Q: What chemical problem does this site pose for a binder?

A: The target, the UPF0102 protein Q8A57_03615 from Gammaproteobacteria, presents a strand edge and neighbouring loops where greasy side chains lie among charged ones. A binder has to cover the nonpolar surface while giving partners to the backbone groups it takes away from water. All structures and binding outcomes here come from computation, not measurement.

Q: The target sequence is: MIFSIKPKHRKLQNPSAGAMAENRARSWLEKQGLQLLEKNYRTTRGEIDLIMQDGDTLVFVEVRMRQNERFATAAQSIDHRKQQRIISTAQHYLQAQGLWEKIPCRFDAICLQRDTDNGNGYRVEWLQNAFS

The starting design, a 71-residue minibinder, is: DRRERRRRFVRAYARQFRRELGGVDAEELEEAVRRVVRRFGRSPLGPLGFQNARAVLEEVEAYLEELRRRR

How do they meet?

A: The binder's first helix lies against target residues Glu101 to Pro104. A binder loop reaches target Ile87, Gln91 and Trp100, and the start of the third helix meets target Cys105, Arg106 and the C-terminal tail. Each trial makes substitutions in the binder and is compared with the working design, the best so far.

Q: The first trial combines Arg5Lys in the first helix with Asn52Ile in the loop. What happens?

A: Predicted affinity is much lower, and the binder has no reliable placement. In the working design, Arg5 rests against target Lys102 and Asn52 against target Ser132. Lysine keeps the charge with less reach, while branched, nonpolar isoleucine may suit the polar tail poorly. Either could be responsible.

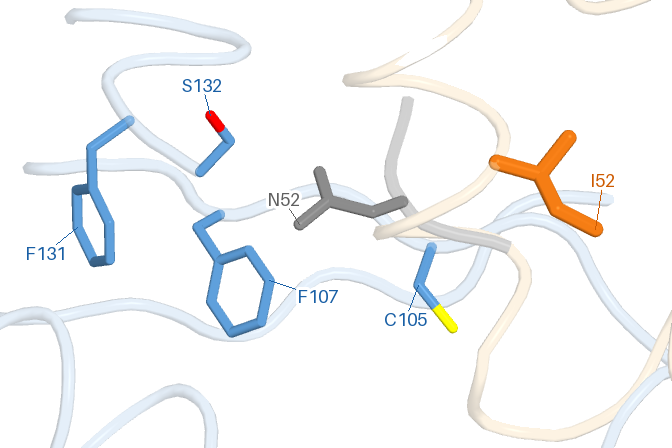
Asn52Ile, overlaid on the earlier design's pose near target Cys105, Phe107, Phe131 and Ser132, with the old side chain gray, the new one orange and target residues blue. Throughout, dashed lines are the polar contacts of just the one model drawn; the text counts only contacts that most of the models share.

Q: What about Phe40Leu in the second helix with Ser43Glu in the loop?

A: The modelled interface deteriorates. Neither position touches the target consistently, before or after, and binder Gln51 even gains contact with target Ile103. The contacts do not explain the decline.

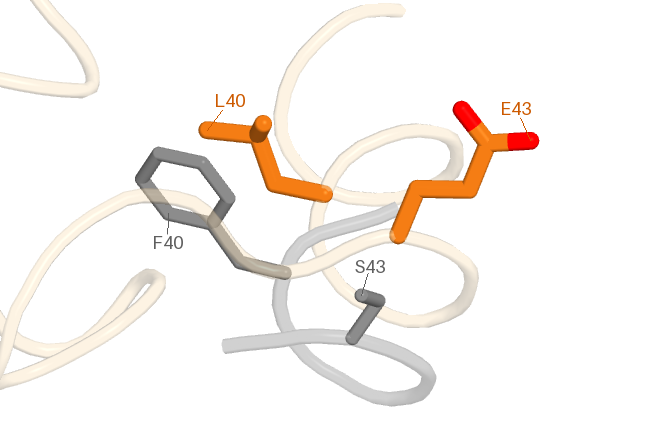
Phe40Leu and Ser43Glu, with no target residue close enough to draw.

Q: And Phe9Leu in the first helix with Ala55Leu in the third?

A: The pair is strongly disfavored by the calculation, which settles on no dependable arrangement. Phe9 spreads its ring across target Glu101, Lys102, Ile103 and Pro104, a surface leucine may cover less well. Ala55 only grazes target Ser132, but extra bulk there could also interfere.

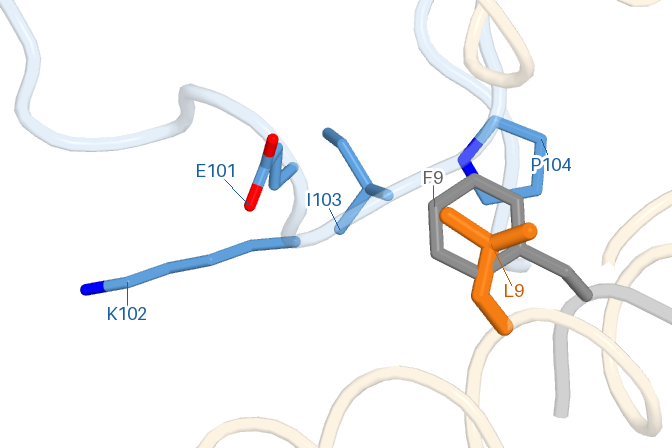
Phe9Leu beside target Glu101, Lys102, Ile103 and Pro104.

Q: How does Phe9Met fare with Asn52Gln?

A: Predicted affinity falls sharply, and the binder's position becomes uncertain. Methionine is nonpolar but flexible, without the flat face that Phe9 offers target Pro104. Glutamine lengthens the amide beside target Ser132. Their effects cannot be separated.

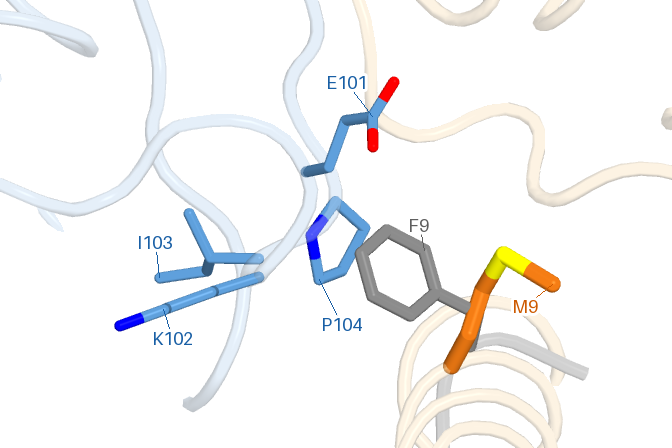
Phe9Met with target residues Glu101 to Pro104.

Q: What follows from Arg54Asn and Ala55Gln, at the start of the third helix?

A: The modelled interface deteriorates badly, leaving no trustworthy complex. Arg54 hydrogen-bonds with target Asn129 and lies along Phe131 and Ser132. Asparagine is shorter and less suited to a helix, while glutamine might crowd the tail next door.

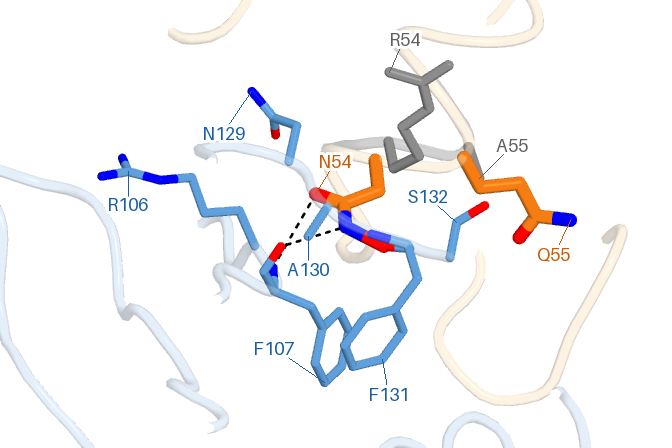
Arg54Asn and Ala55Gln near target Arg106, Phe107 and Asn129 to Ser132.

Q: Suppose Phe40Leu is paired with Leu45Ser in the loop?

A: Predicted affinity is higher, and this becomes the working design. Neither position has a lasting target contact in either form, so any explanation is indirect, perhaps a change in how the loop sits. Phe40Leu also appeared in the disfavored pair with Ser43Glu, which suggests that its partner matters, but its own contribution is unknown.

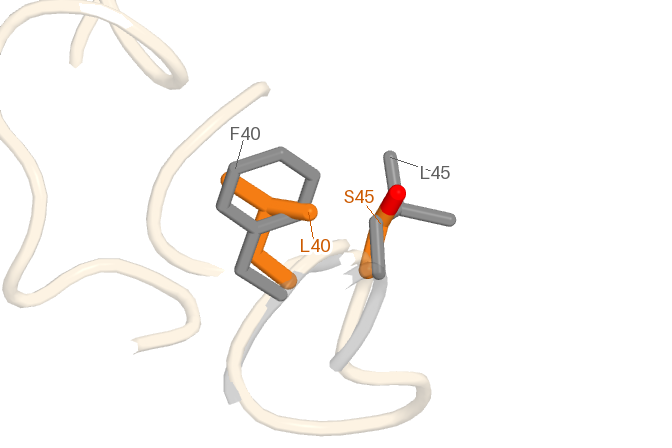
Phe40Leu and Leu45Ser, with no target residue within drawing range.

Q: With those carried forward, what do Arg5Gln and Phe17Asn do in the first helix?

A: They are heavily disfavored by the calculation, and no convincing binding mode emerges. Glutamine removes the charge from Arg5, which lay against target Lys102. Phe17 only brushes target Asn129, but exchanging a large hydrophobic residue for asparagine could unsettle the binder's own fold.

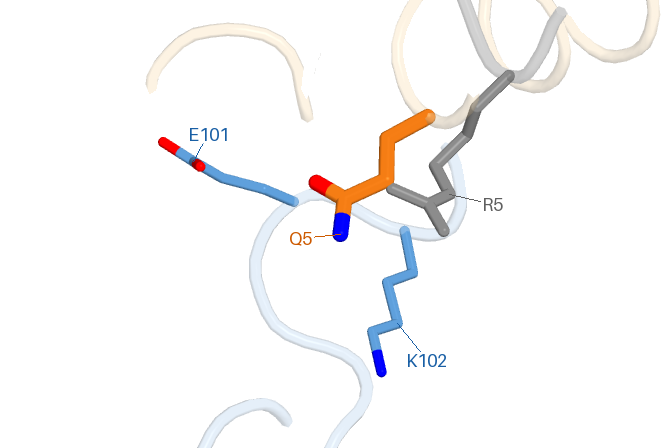
Arg5Gln beside target Glu101 and Lys102.

Q: What about Gln51Phe in the loop with Ala53Val just beyond it?

A: Predicted affinity is far lower, with the docking unresolved. The Gln51 side chain hydrogen-bonds to the backbone of target Leu99, Glu101 and Ile103, which phenylalanine cannot do. The main chains of binder residues 51 and 53 also pair with target Cys105, and branched valine might disturb that close approach.

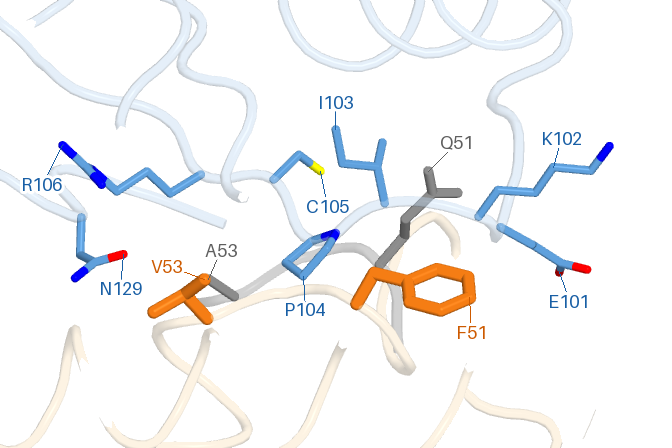
Gln51Phe and Ala53Val with target Glu101 to Arg106 and Asn129.

Q: And Gln16Ala in the first helix with Gln51Leu?

A: The modelled interface deteriorates severely, and the binder cannot be placed with confidence. Leucine is about the size of glutamine but has no amide for the target backbone. Alanine also gives up Gln16's faint contacts with target Thr57, Arg106 and Asn129.

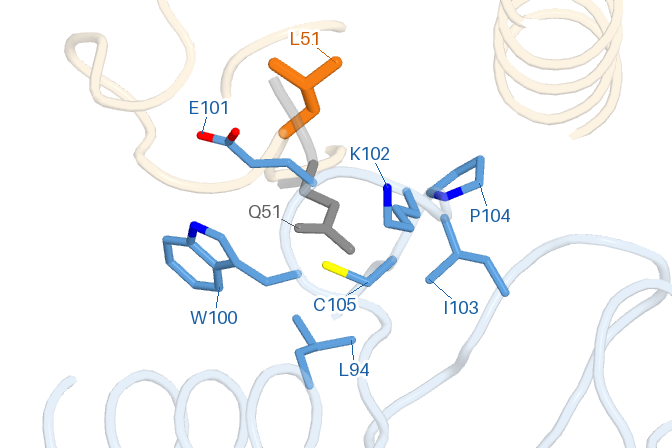
Gln51Leu near target Leu94 and Trp100 to Cys105.

Q: What is the result of Tyr13Phe in the first helix with Pro47Asp in the loop?

A: Predicted affinity drops steeply, without a credible bound structure. Tyr13 leans on target Pro104, and phenylalanine keeps the ring while losing the hydroxyl. Pro47 rests on target Ile87, so aspartate puts a charge by a nonpolar residue and loosens the loop. That seems the harsher change, though it is not tested alone.

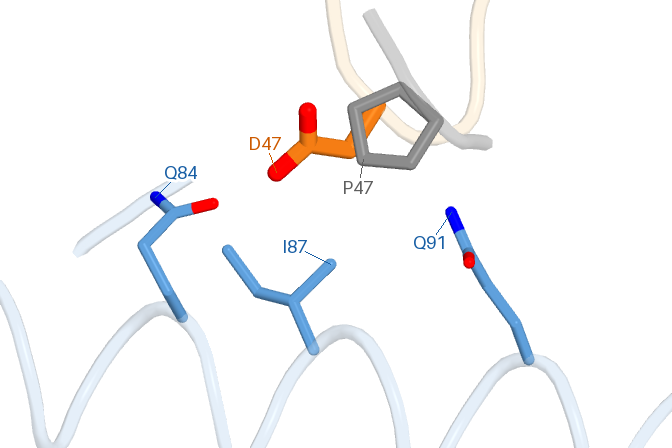
Pro47Asp near target Gln84, Ile87 and Gln91.

Q: How about Gln16Met with Arg54Gln?

A: Predicted affinity is about the same, so the working design stays. Met16 only skims target Thr57. Gln54 still touches target Asn129 and Ser132, but loses the hydrogen bonds and the Phe131 contact. Binder Gln51 gains target Leu94, while Ala53 loses target Arg106. Arginine's hydrogen bonds therefore look dispensable, unless other changes compensate.

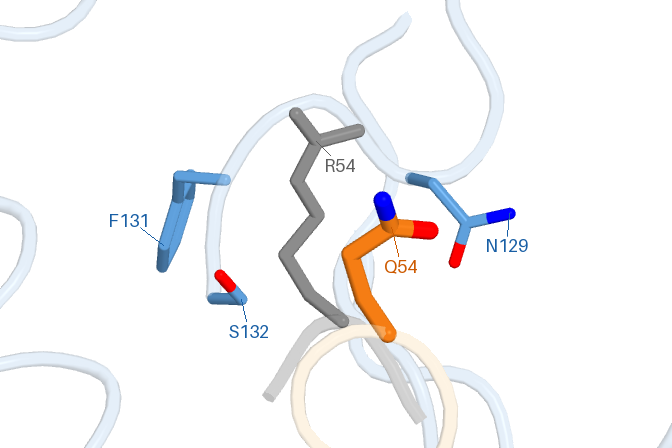
Arg54Gln beside target Asn129, Phe131 and Ser132.

Q: What if Gln16Ala accompanies Gln51Pro?

A: The calculation strongly disfavors it and finds no secure placement. Proline lacks both the side-chain amide and the backbone NH, and it constrains the chain where it pairs with target Cys105. Gln16Ala is shared with the Gln51Leu trial, however, so it could contribute to both results.

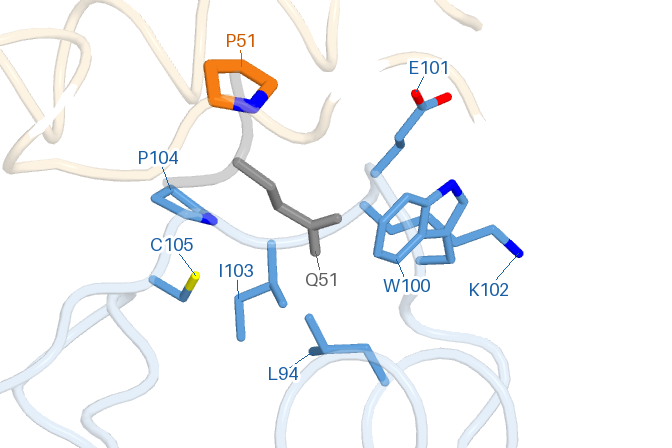
Gln51Pro with target Leu94 and Trp100 to Cys105.

Q: What do Arg6Tyr in the first helix and Glu66Arg in the third do?

A: The modelled interface improves, and both join the working design. Neither position makes steady contact with the target, before or after. Instead, binder Arg5 trades its contact with target Lys102 for a salt bridge to Glu101, and binder Arg8 and Ala12 settle against target Pro104. The first helix may be seated better, though neither substitution can be credited alone.

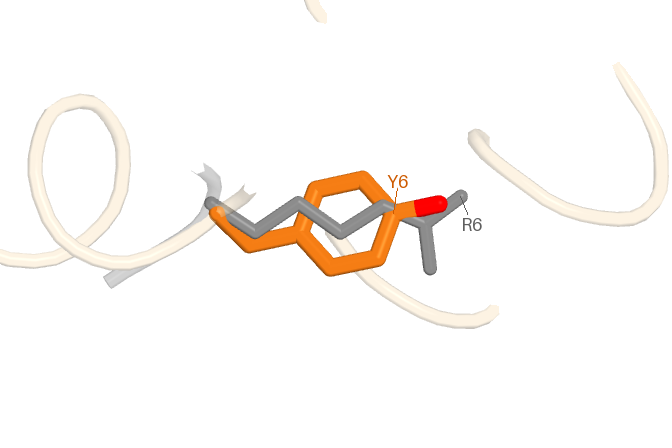
Arg6Tyr, with no target residue near enough to show.

Q: From there, what about Arg19Asn in the first helix with Arg54Leu?

A: Predicted affinity is much lower. Asn19 loses a glancing contact with target Gln128. Leu54 still lies against target Asn129, Phe131 and Ser132, but without hydrogen bonds, while binder Gln51 loses target Trp100 and Ala53 loses target Arg106. Gln54 lacked those hydrogen bonds too, so their loss is an incomplete explanation. Leucine may suit this polar spot less, or Asn19 may weaken its helix.

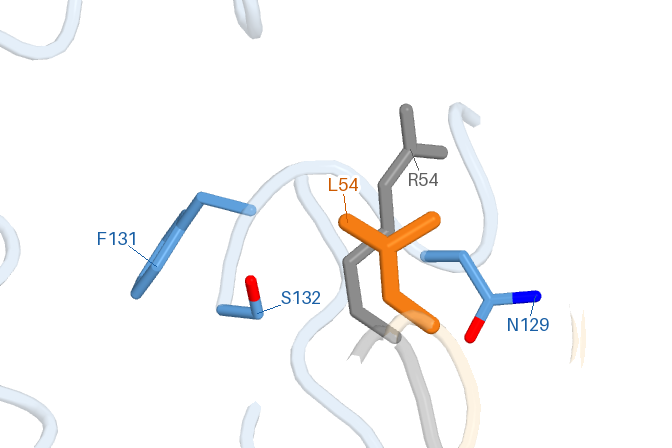
Arg54Leu beside target Asn129, Phe131 and Ser132.

Q: And Phe9Leu together with Pro47Leu?

A: The modelled interface deteriorates greatly. Leu9 keeps target Ile103 and Pro104 but no longer reaches Glu101 or Lys102, while Leu47 still meets target Ile87. Binder Arg8 leaves target Pro104, and Glu20 loses its hydrogen bond to target Asn129. New contacts form, from binder Ala12, Gln16 and Leu48 to target Asp56, Thr57 and Ile87 respectively, suggesting that the binder shifts into a poorer fit.

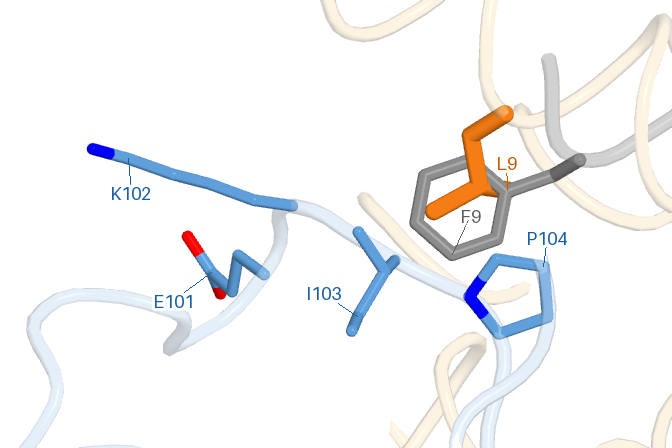
Phe9Leu against target residues Glu101 to Pro104.

Q: What comes of Pro47Glu with Gln51Met?

A: This pair is strongly disfavored by the calculation. Glu47 makes only marginal contact with target Ile87, Gln91 and Trp100. Met51 touches target Leu94, Trp100 and Glu101 and keeps the main-chain bond to Cys105, but the side-chain hydrogen bonds vanish, as does binder Arg5's salt bridge. Nonpolar contact seems a poor replacement for the amide, although Glu47 may share the cost.

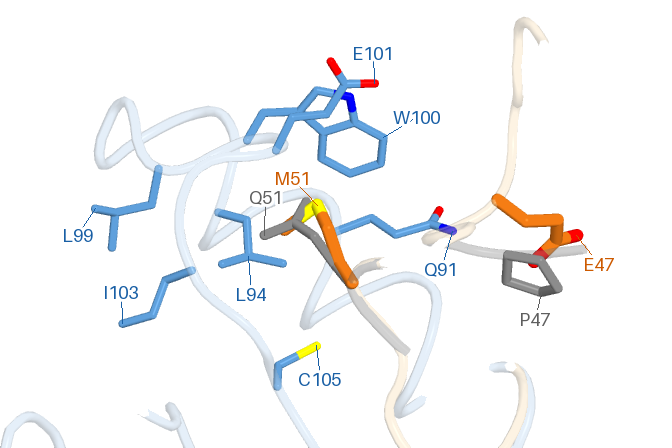
Gln51Met and Pro47Glu near target Gln91, Leu94, Leu99, Trp100, Glu101, Ile103 and Cys105.

Q: How does Arg8Lys in the first helix fare with Gln51Asp?

A: Predicted affinity is far lower. Lys8 loses hold of target Pro104, and the Arg5 salt bridge disappears. Asp51 keeps hydrogen bonds to the backbone of target Glu101 and Cys105, but loses Leu99, Ile103 and Trp100. Aspartate is shorter and its side chain cannot donate hydrogen bonds, so polarity alone is probably insufficient here.

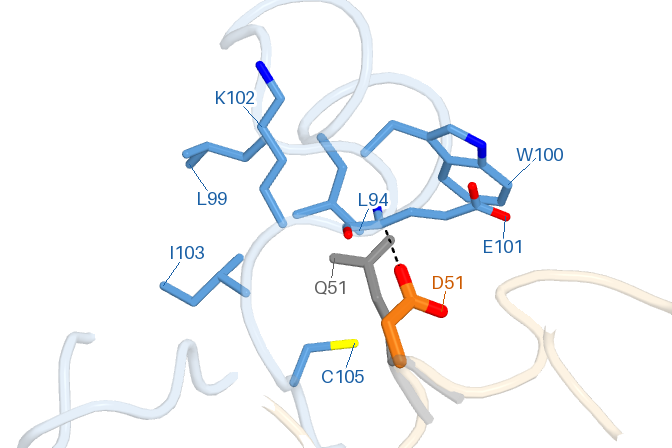
Gln51Asp near target Leu94, Leu99 to Ile103 and Cys105.

Q: What about Phe9Trp with Asn52Ala?

A: The modelled interface deteriorates sharply, and no well-defined complex results. Tryptophan is aromatic but may be too large for Phe9's seat on target Glu101 to Pro104. Alanine also strips away the amide next to target Ser132.

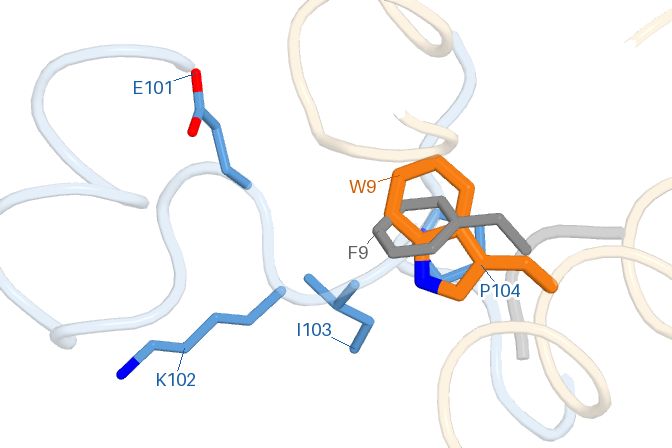
Phe9Trp beside target Glu101, Lys102, Ile103 and Pro104.

Q: And Phe9Trp with Phe50Tyr in the loop?

A: Predicted affinity is again much lower, with the binder's placement in doubt. Phe50 rests against target Glu101, and tyrosine adds a hydroxyl there. Tryptophan is common to this trial and the previous one, making its bulk a plausible cause, though not a proven one.

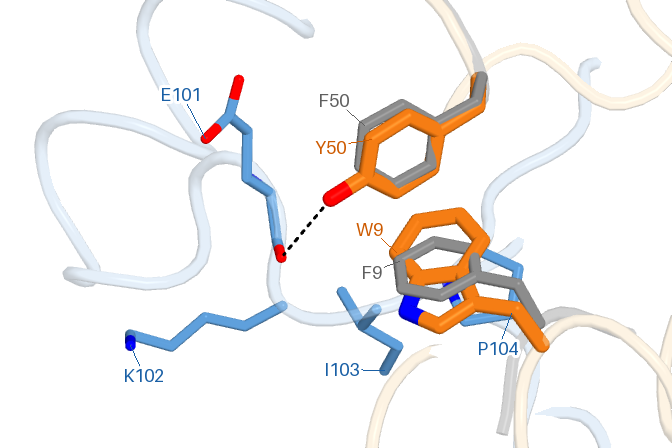
Phe9Trp and Phe50Tyr with target Glu101 to Pro104.

Q: Which design is best overall?

A: The one carrying Arg6Tyr, Phe40Leu, Leu45Ser and Glu66Arg. Its predicted affinity is far higher than the starting design's, and its interface is modelled with confidence.

Its sequence is: DRRERYRRFVRAYARQFRRELGGVDAEELEEAVRRVVRRLGRSPSGPLGFQNARAVLEEVEAYLERLRRRR

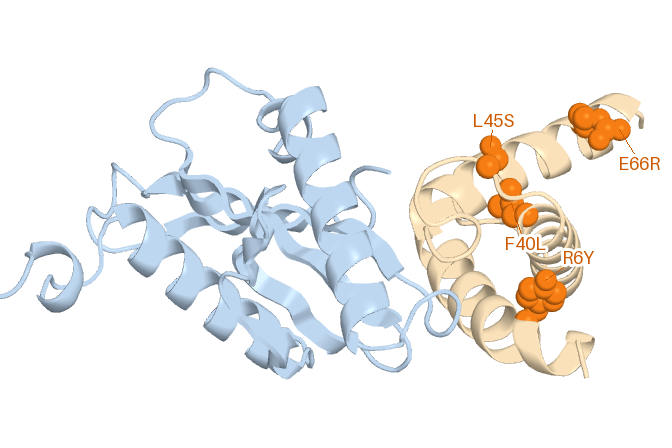
The whole final complex, with the target pale blue, the binder pale orange and side chains that differ from the start as orange spheres.

Q: What does this target want from a binder?

A: The predictions favor main-chain pairing with target Cys105 through binder residues 51 and 53, with glutamine at 51 to donate and accept hydrogen bonds along the target's loop backbone. They favor a phenylalanine at 9 across target Glu101 to Pro104, supported by Arg8, Ala12 and Tyr13 on Pro104 and Arg5 paired with Glu101. Nonpolar Pro47 and Leu48 cover target Ile87, Leu94, Trp100 and Phe107, while polar Glu20, Asn52 and Arg54 meet the tail, with glutamine apparently tolerated at 54.

The calculation disfavors variants with smaller or bulkier residues at 9, nonpolar or acidic residues at 51, or replacements for Pro47 or Asn52, although every substitution comes with a partner. Both predicted gains arise at positions without steady target contact, so the results favor preserving the contacting side chains and varying the scaffold around them.